Leucine, isoleucine and methionine side chains on a protein surface pose a particular chemical problem. They offer no hydrogen bonds to steer a partner, so a binder must cover them by complementary shape while accommodating the polar groups around them. The site considered here, on EIIAB-Man from Listeria fleischmannii, has this mixed character, and the binder is a helical miniprotein of 76 residues. All structures and outcomes below are computed, and none comes from a measured affinity.

Target sequence: MAYILAGHGQYAVAIKESCQMITGQTELFHAVSFTEDMSVENVSGTYRQICEENNVSAVIVDFIGGTPANAALIVQTEFPDVAIVSGLSLSLALQLSLGESTDSAIHGAKEMLTIVQPKNQFLVQSDEGEEEE

Starting binder sequence: SKEEEEERTVRAFSAELLRLRREKGAALTTKEVFEVFGKYTANASPELTVLLFKAMKALHKLFKEQAEAEAAEAEQ

Here is the predicted structure of the unmutated complex.
């Protein structure tokens, strides 16, 4: 099982490298860079080659729009079981590295996208009742 | 040795996660697990960070299996 990480410039490469530093894994992620000189066909061709050589579960793109996402839609017509996920982050990638499904990893990434608060022992609130699932 | 110190740190991390699982059961969240990981990696070498992640991954899988088994029993 593998994932394609894709994004503008070096974004996906940097996420992959950060994951490798934390996890030691070297084979789970295949990074694809979109640069100004590339066409959507260049990017989808790269995805296709990776999908032909690996069991790819999803293409995870940096942004919901743009060439990385459009190229993923093209390759999905050839590989209909490959999911497309937007909003690539280190948290999302680390949760996939734990073995989470894409749905569970998306949920966890949303939970971790937050304002970091110091613990305050005197201001405990019941925020759990307002949590969305 | 460095290796012995790292093993002690991994064991302490694992013990803290196991203690949290005993206290919270299925209510222990992935976010809380990552918060403990962050505590132990704050000053960890790259090598120790990998060892801690591997331990976290093994325990996280175990906790998910335990929660699934508990949910299946509750349905019986």
């Amino acid at each position: 099982m593998a994932y394609i990480l894709a994004g503008h410039g070096q974004y996906a490469v940097a996420i992959k490298e950060s994951c490798q530093m934390i996890t030691g894994q070297t084979e789970l992620f295949h990074a694809v860079s979109f640069t100004e000189d590339m066409s959507v066909e260049n990017v989808s061709g790269t995805y296709r080659q990776i999908c032909e050589e690996n069991n790819v579960s999803a293409v995870i793109v940096d942004f919901i729009g743009g060439t990385p996402a459009n190229a993923a839609l093209i390759v999905q017509t050839e590989f209909p079981d490959v999911a497309i996920v937007s909003g690539l982050s280190l948290s999302l990638a680390l949760q996939l590295s734990l073995g989470e499904s894409t749905d569970s990893a998306i949920h966890g990434a949303k939970e971790m996208l937050t304002i970091v608060q110091p613990k305050n022992q005197f201001l405990v609130q019941s925020d759990e009742g307002e949590e969305e699932e | 040795s460095k290796e012995e110190e790292e093993e002690r740190t991994v064991r302490a991390f694992s013990a803290e996660l196991l203690r949290l699982r005993r206290e919270k059961g299925a209510a222990l969240t992935t976010k809380e697990v990552f918060e403990v990981f962050g505590k132990y990696t704050a000053n960890a070498s790259p090598e120790l960070t990998v060892l801690l992640f591997k331990a976290m991954k093994a325990l996280h899988k175990l906790f998910k299996e335990q929660a699934e088994a508990e949910a299946a029993e509750a349905e019986q």

The binder presents its second and third helices to two stretches of the target. Binder residues F37, T49 and V50 meet the stretch from I22 to G24, while F34, M56, K57 and H60 gather around target L98, and binder F53 spans both. At the edges, binder K31 rests on target M112, and binder K64 forms a salt bridge with target E100. Each variant is made from, and compared with, the best design so far, called the parent sequence. Substitutions always refer to the binder.

The first variant, T49D+F53W, alters two residues of helix 3: T49, which lies against target I22, and F53, which touches target I22, T23, S97 and L98. The predicted change in binding is a decrease. W53 keeps those partners and adds target L94, but D49 only grazes I22, the binder shifts, and its K64 loses the salt bridge. A carboxylate beside a nonpolar side chain could be responsible, as could the bulk of the indole ring.

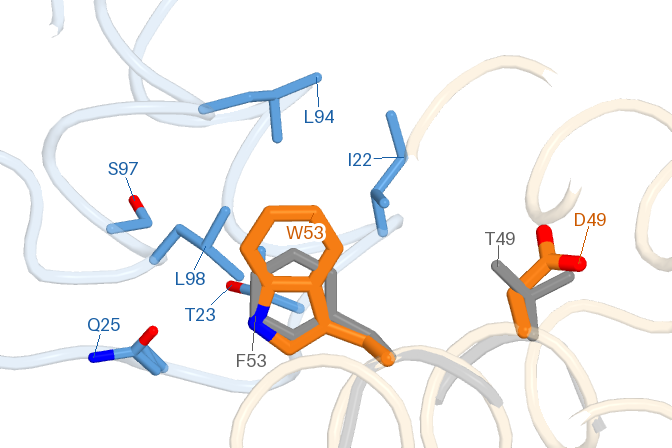
T49D+F53W near target I22, T23, L94, S97 and L98, with old side chains in gray, new ones in orange and target residues in blue. In every panel, a dashed line is a polar contact in that particular model; the text counts only contacts that most of the models share.

E5R reverses a charge in helix 1, where the glutamate has no lasting contact with the target. Predicted binding rises, and E5R enters the parent sequence. The arginine finds no steady partner either, although the binder settles differently. The contacts do not explain the gain; one possibility is that a less acidic binder suits a target with a strongly acidic tail.

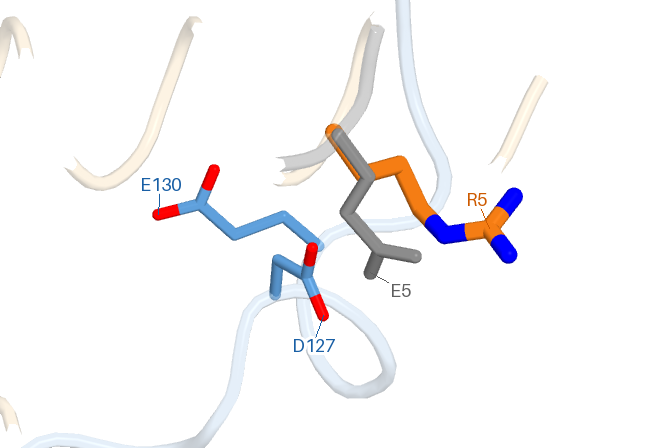
E5R, shown with target D127 and E130.

In F34I+K57H, the residues replaced are F34 of helix 2, which nestles among target L94, Q95, L98 and M112, and K57 of helix 3, which lies along target L98 and hydrogen-bonds to the backbone of S97. The pair seems to hurt binding in the model. I34 fails to reach L94, H57 keeps only the L98 contact, and binder K31 loses a contact with target E111. Both new side chains are shorter, and either loss of reach could matter.

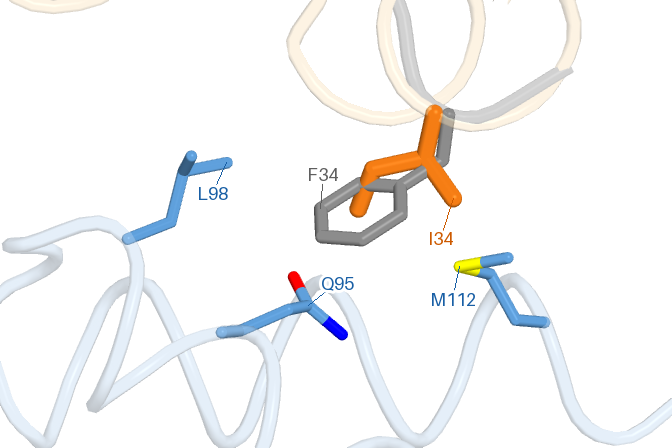
F34I, shown with target Q95, L98 and M112.

K57M changes that lysine alone, with its contact to target L98 and its hydrogen bond to S97. Binding is expected to decrease relative to the parent sequence. Methionine still lies against L98, much as the hydrocarbon part of lysine does, but has no amino group to offer a backbone carbonyl. This suggests that the polar tip of the lysine makes a contribution of its own.

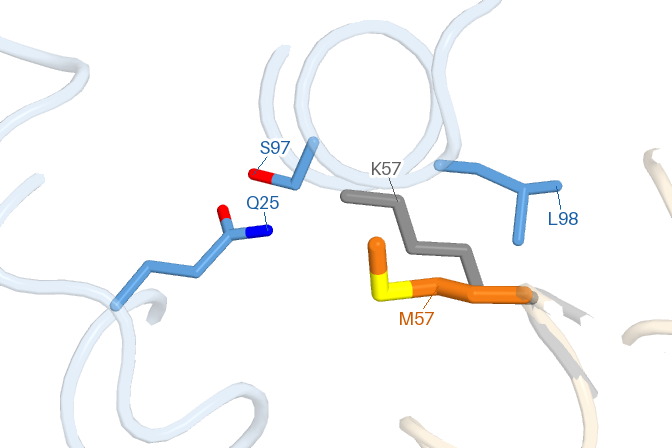
K57M beside target Q25, S97 and L98.

R5L+F53L places leucine at both the noncontacting R5 and the central F53, which bridges target I22 and T23 to S97 and L98. Here the prediction is that binding is sharply down. No reliable bound arrangement emerges, so new contacts cannot be assigned. The loss of the ring is the more natural suspect, given its location, but this variant does not separate the two substitutions.

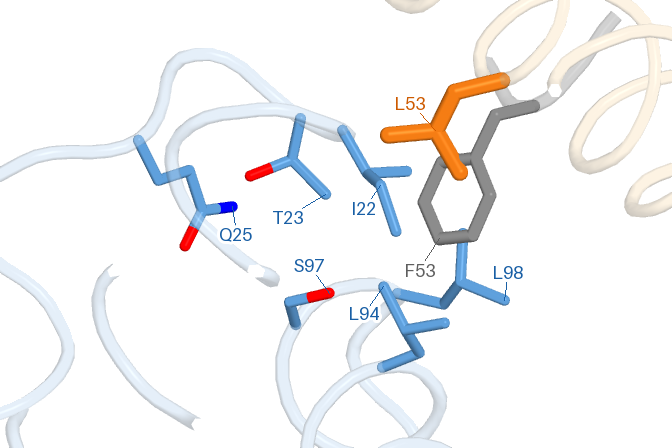
F53L among target I22, T23, L94, S97 and L98.

K64R exchanges one basic residue for another in helix 3, where the lysine pairs with target E100. The computed binding shows essentially no change, and the parent sequence keeps its lysine. In place of the salt bridge, the arginine hydrogen-bonds to the backbone of target G99. At this edge of the site, one polar interaction can apparently stand in for another.

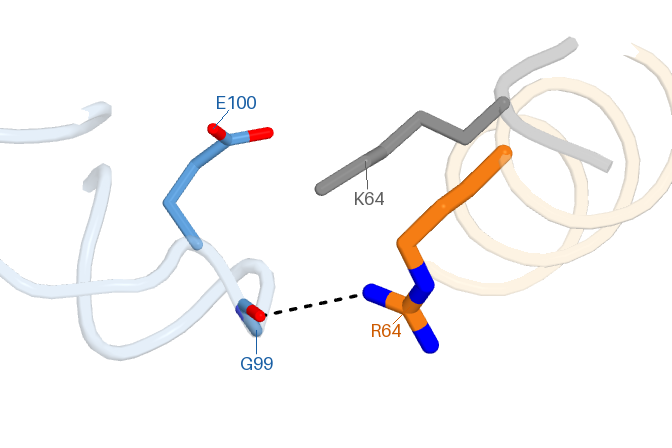
K64R near target G99 and E100.

F34K+M56K introduces lysines in place of F34, with its partners L94, Q95, L98 and M112 on the target, and M56, which also touches L98. Predicted binding drops steeply, and the model cannot place the binder with confidence. Covering a charged group costs it the surrounding water, and a leucine offers nothing in return. That penalty is a likely cause, though its division between the two positions is unknown.

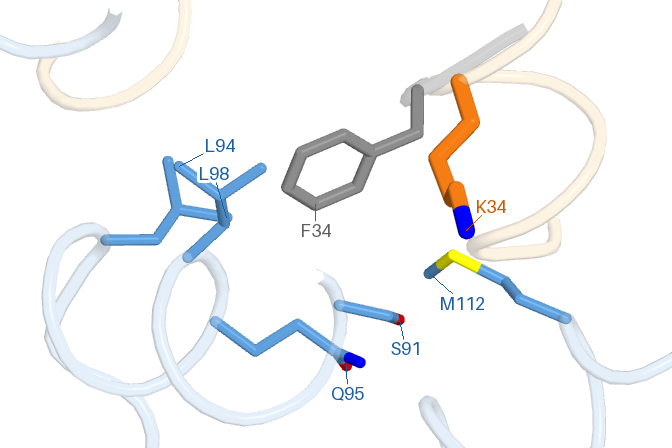
F34K, shown with target L94, Q95, L98 and M112.

K2G+T30H combines a change at K2, which has no steady target contact, with one at T30 in helix 2, which in the parent sequence rests against target Q95. The combination appears to weaken modelled binding. G2 remains out of contact, while H30 hydrogen-bonds to target Q95 and E100 and also lies against E100. These contacts do not account for the decline. Glycine may loosen helix 1, or the new bonds may not repay the water they displace.

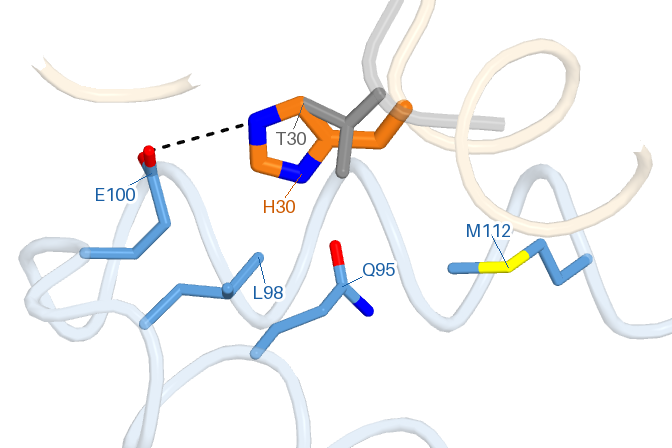
T30H among target Q95, L98, E100 and M112.

M56L replaces the helix 3 methionine that touches target L98. Binding is expected to stay level, and the substitution is not carried forward. Leucine maintains the contact while the binder adjusts its position. A nonpolar side chain of about this size seems sufficient, with no evident need for the sulfur or flexibility of methionine.

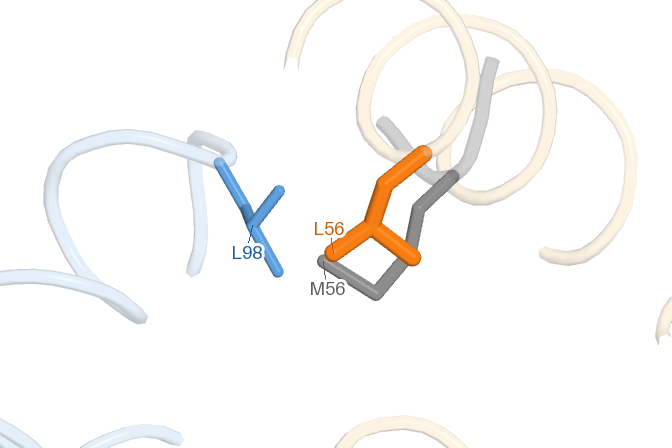
M56L beside target L98.

A42N+K57G alters A42 in helix 2, which has no lasting target partner, and removes the side chain through which K57 engages target S97 and L98. The forecast for binding is downward. N42 makes no steady contact, G57 scarcely reaches L98, and the binder moves so that its H60 also leaves L98. Glycine favors helices poorly as well. Although A42N may contribute, the result agrees with the other replacements of K57, all of which lose the hydrogen bond to S97.

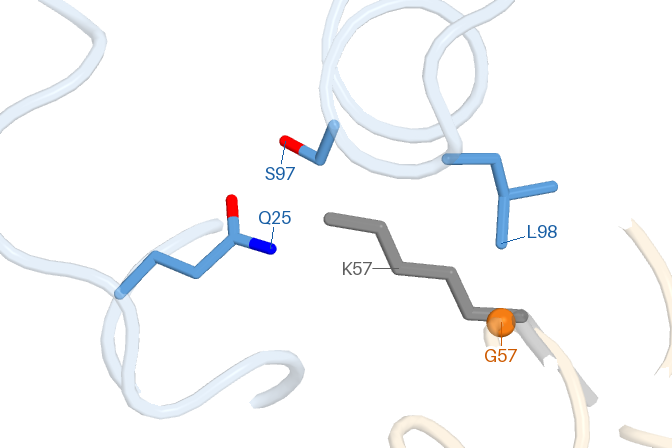
K57G near target Q25, S97 and L98.

K39R+V50P changes K39 in helix 2, which only brushes target F122, and V50, which sits against target T23 and G24 early in helix 3. The predicted effect is an increase in binding, and both substitutions join the parent sequence. R39 has no steady contact and P50 keeps the same partners as valine, while binder T30 and K31 lose their contacts with target Q95 and E111, respectively. The contacts offer no clear explanation. Proline's compact ring might fit closely against the target's glycine loop, but its effect cannot be separated from that of K39R.

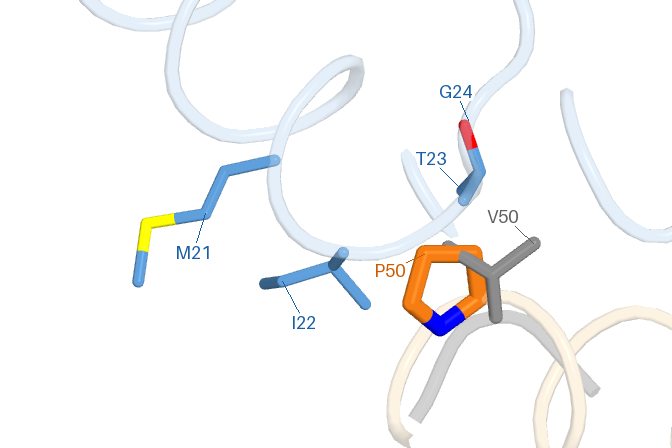
V50P, shown with target M21, I22, T23 and G24.

T9I+F37L replaces T9, a helix 1 residue with no regular target contact, and F37, which reaches from helix 2 to target I22. Computed binding falls. Neither new side chain holds a contact with the target. Leucine is probably too short to cover I22 from this position, although T9I could share in the loss.

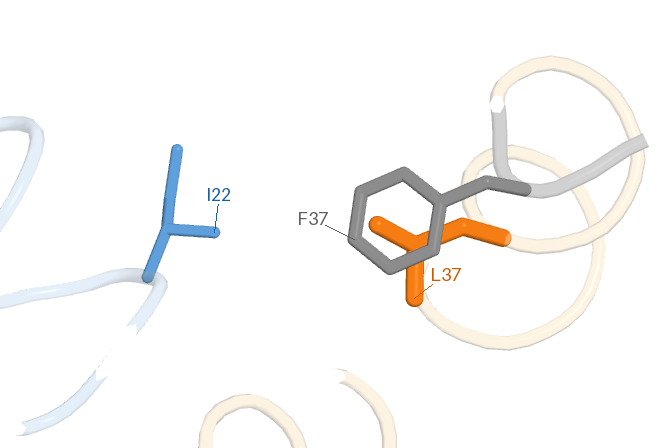
F37L near target I22.

F34N tests by itself the ring that lies among target L94, Q95, L98 and M112. In the model, it seems to harm binding. Asparagine retains only M112 and the binder shifts: its K31 leaves M112, its T30 meets target G108, and the backbones of both hydrogen-bond to target E111. The new bonds evidently do not make up for the lost packing. Together with the isoleucine and lysine variants, this points to a need for a large nonpolar side chain at position 34.

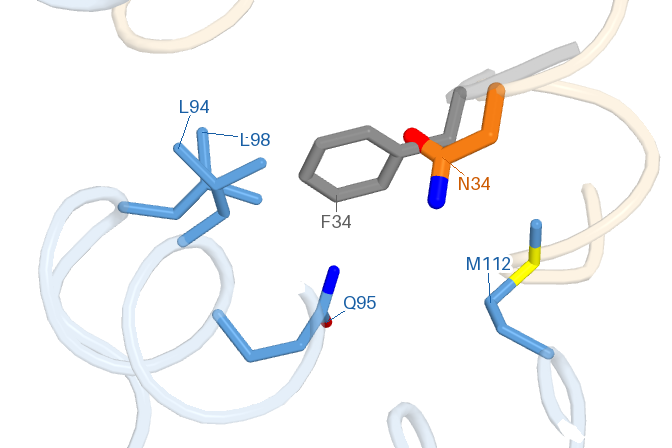
F34N among target L94, Q95, L98 and M112.

R5L+P50Q revisits the noncontacting R5 and the proline that lies against target T23 and G24. Binding is expected to remain about equal to that of the parent sequence, which is retained. L5 makes no steady contact. Q50 keeps both partners and adds a hydrogen bond to the backbone of target M21, and binder T30 returns to target Q95. Unless the two substitutions offset each other, neither arginine nor proline is indispensable. The tolerance of R5L here also strengthens the suspicion that F53L causes the failure of R5L+F53L.

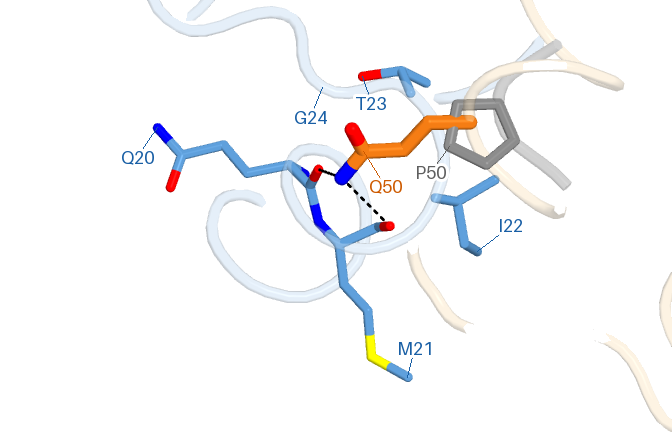
P50Q, shown with target Q20, M21, I22, T23 and G24.

Y40M+P50L replaces Y40 in helix 2, which has no stable target contact, along with the same proline beside target T23 and G24. The computed verdict is that binding is far down. M40 just skims target V124, L50 touches T23 but not G24, and binder T30 regains target Q95. Leucine may fit the loop poorly, yet size alone is an unlikely reason, since glutamine is accommodated. Removing the tyrosine could instead disturb the binder's own packing, and the two possibilities remain unresolved.

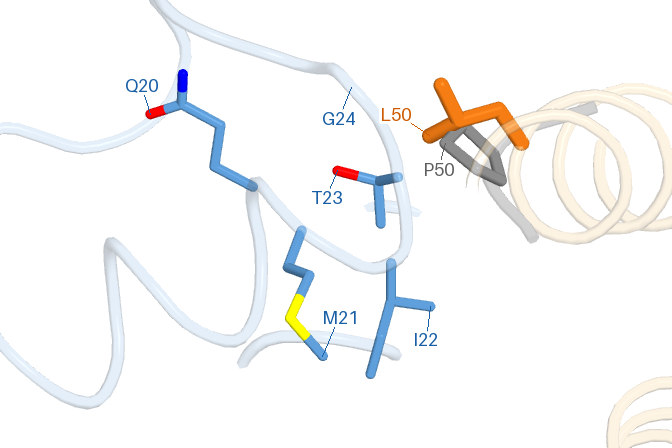
P50L near target M21, I22, T23 and G24.

A26P+T49Y changes A26, a noncontacting residue in the loop before helix 2, and T49, which touches target I22. The prediction is a gain in binding, and both substitutions are carried forward. P26 stays clear of the target, whereas Y49 covers target M21 as well as I22, and binder P46 now meets M21 too. Broader coverage of this nonpolar patch is a plausible cause, consistent with the poorer showing of the variant with aspartate here. Proline may also help by stiffening the loop.

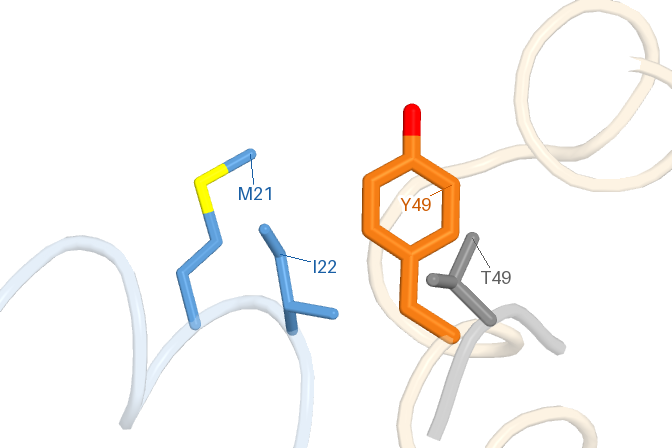
T49Y beside target M21 and I22.

F53V shortens the central phenylalanine, which in the present parent sequence touches target T23, S97 and L98. Predicted binding drops severely, and no dependable complex is obtained. Because this substitution is made alone, the loss can be assigned to position 53. Valine is probably too small to span the two stretches of the target, and its branching near the backbone is also less suited to a helix.

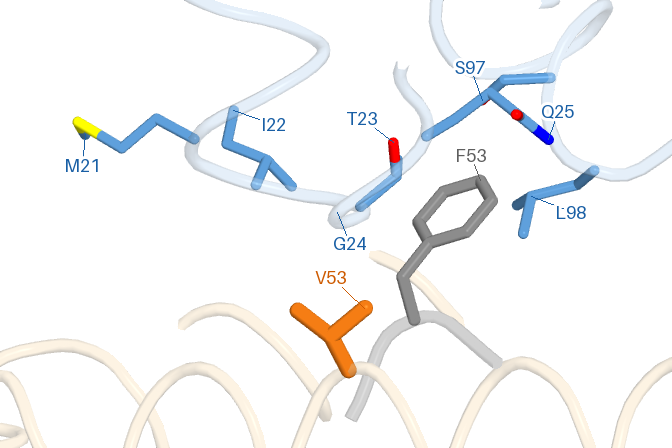
F53V among target I22, T23, G24, S97 and L98.

The best design overall therefore carries E5R+A26P+K39R+V50P+T49Y. Its interface is modelled with confidence, and it is predicted to bind far better than the starting design.

Final binder sequence: SKEEREERTVRAFSAELLRLRREKGPALTTKEVFEVFGRYTANASPELYPLLFKAMKALHKLFKEQAEAEAAEAEQ

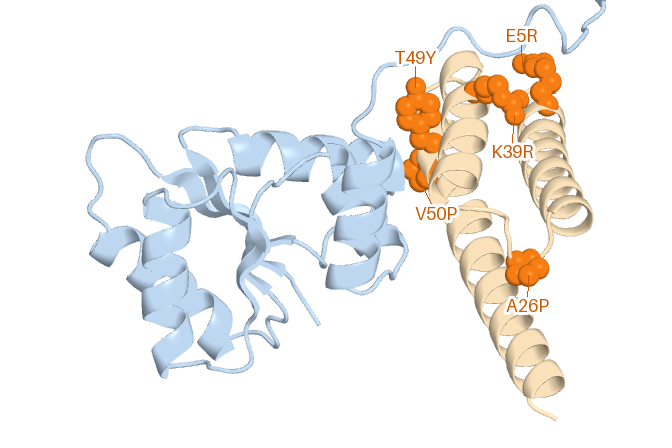
The complete final complex, with the target in pale blue, the binder in pale orange and side chains that differ from the start as orange spheres.

For this target, the predictions favor an aromatic core built on two binder phenylalanines: F34 against target L94, Q95, L98 and M112, and F53 against target T23, S97 and L98. Every variant that replaces either fares worse, including the one with the larger tryptophan at 53. Around target L98, they favor methionine or leucine at binder position 56 and lysine at 57, whose amino group can reach the backbone of target S97. Binder H60 adds a hydrogen bond to target E100, though it is never varied, and either lysine or arginine serves at position 64.

On the other side of the site, the favored designs cover target M21 and I22 with binder F37 and Y49, and set proline or glutamine at position 50 against target T23 and G24, although these preferences rest on paired substitutions. The changes to avoid are smaller side chains at the aromatic positions, charged groups pressed against the nonpolar patches, and loss of the lysine's hydrogen bond to the target backbone. Extra hydrogen bonds at the rim are not predicted to compensate for lost packing at the center.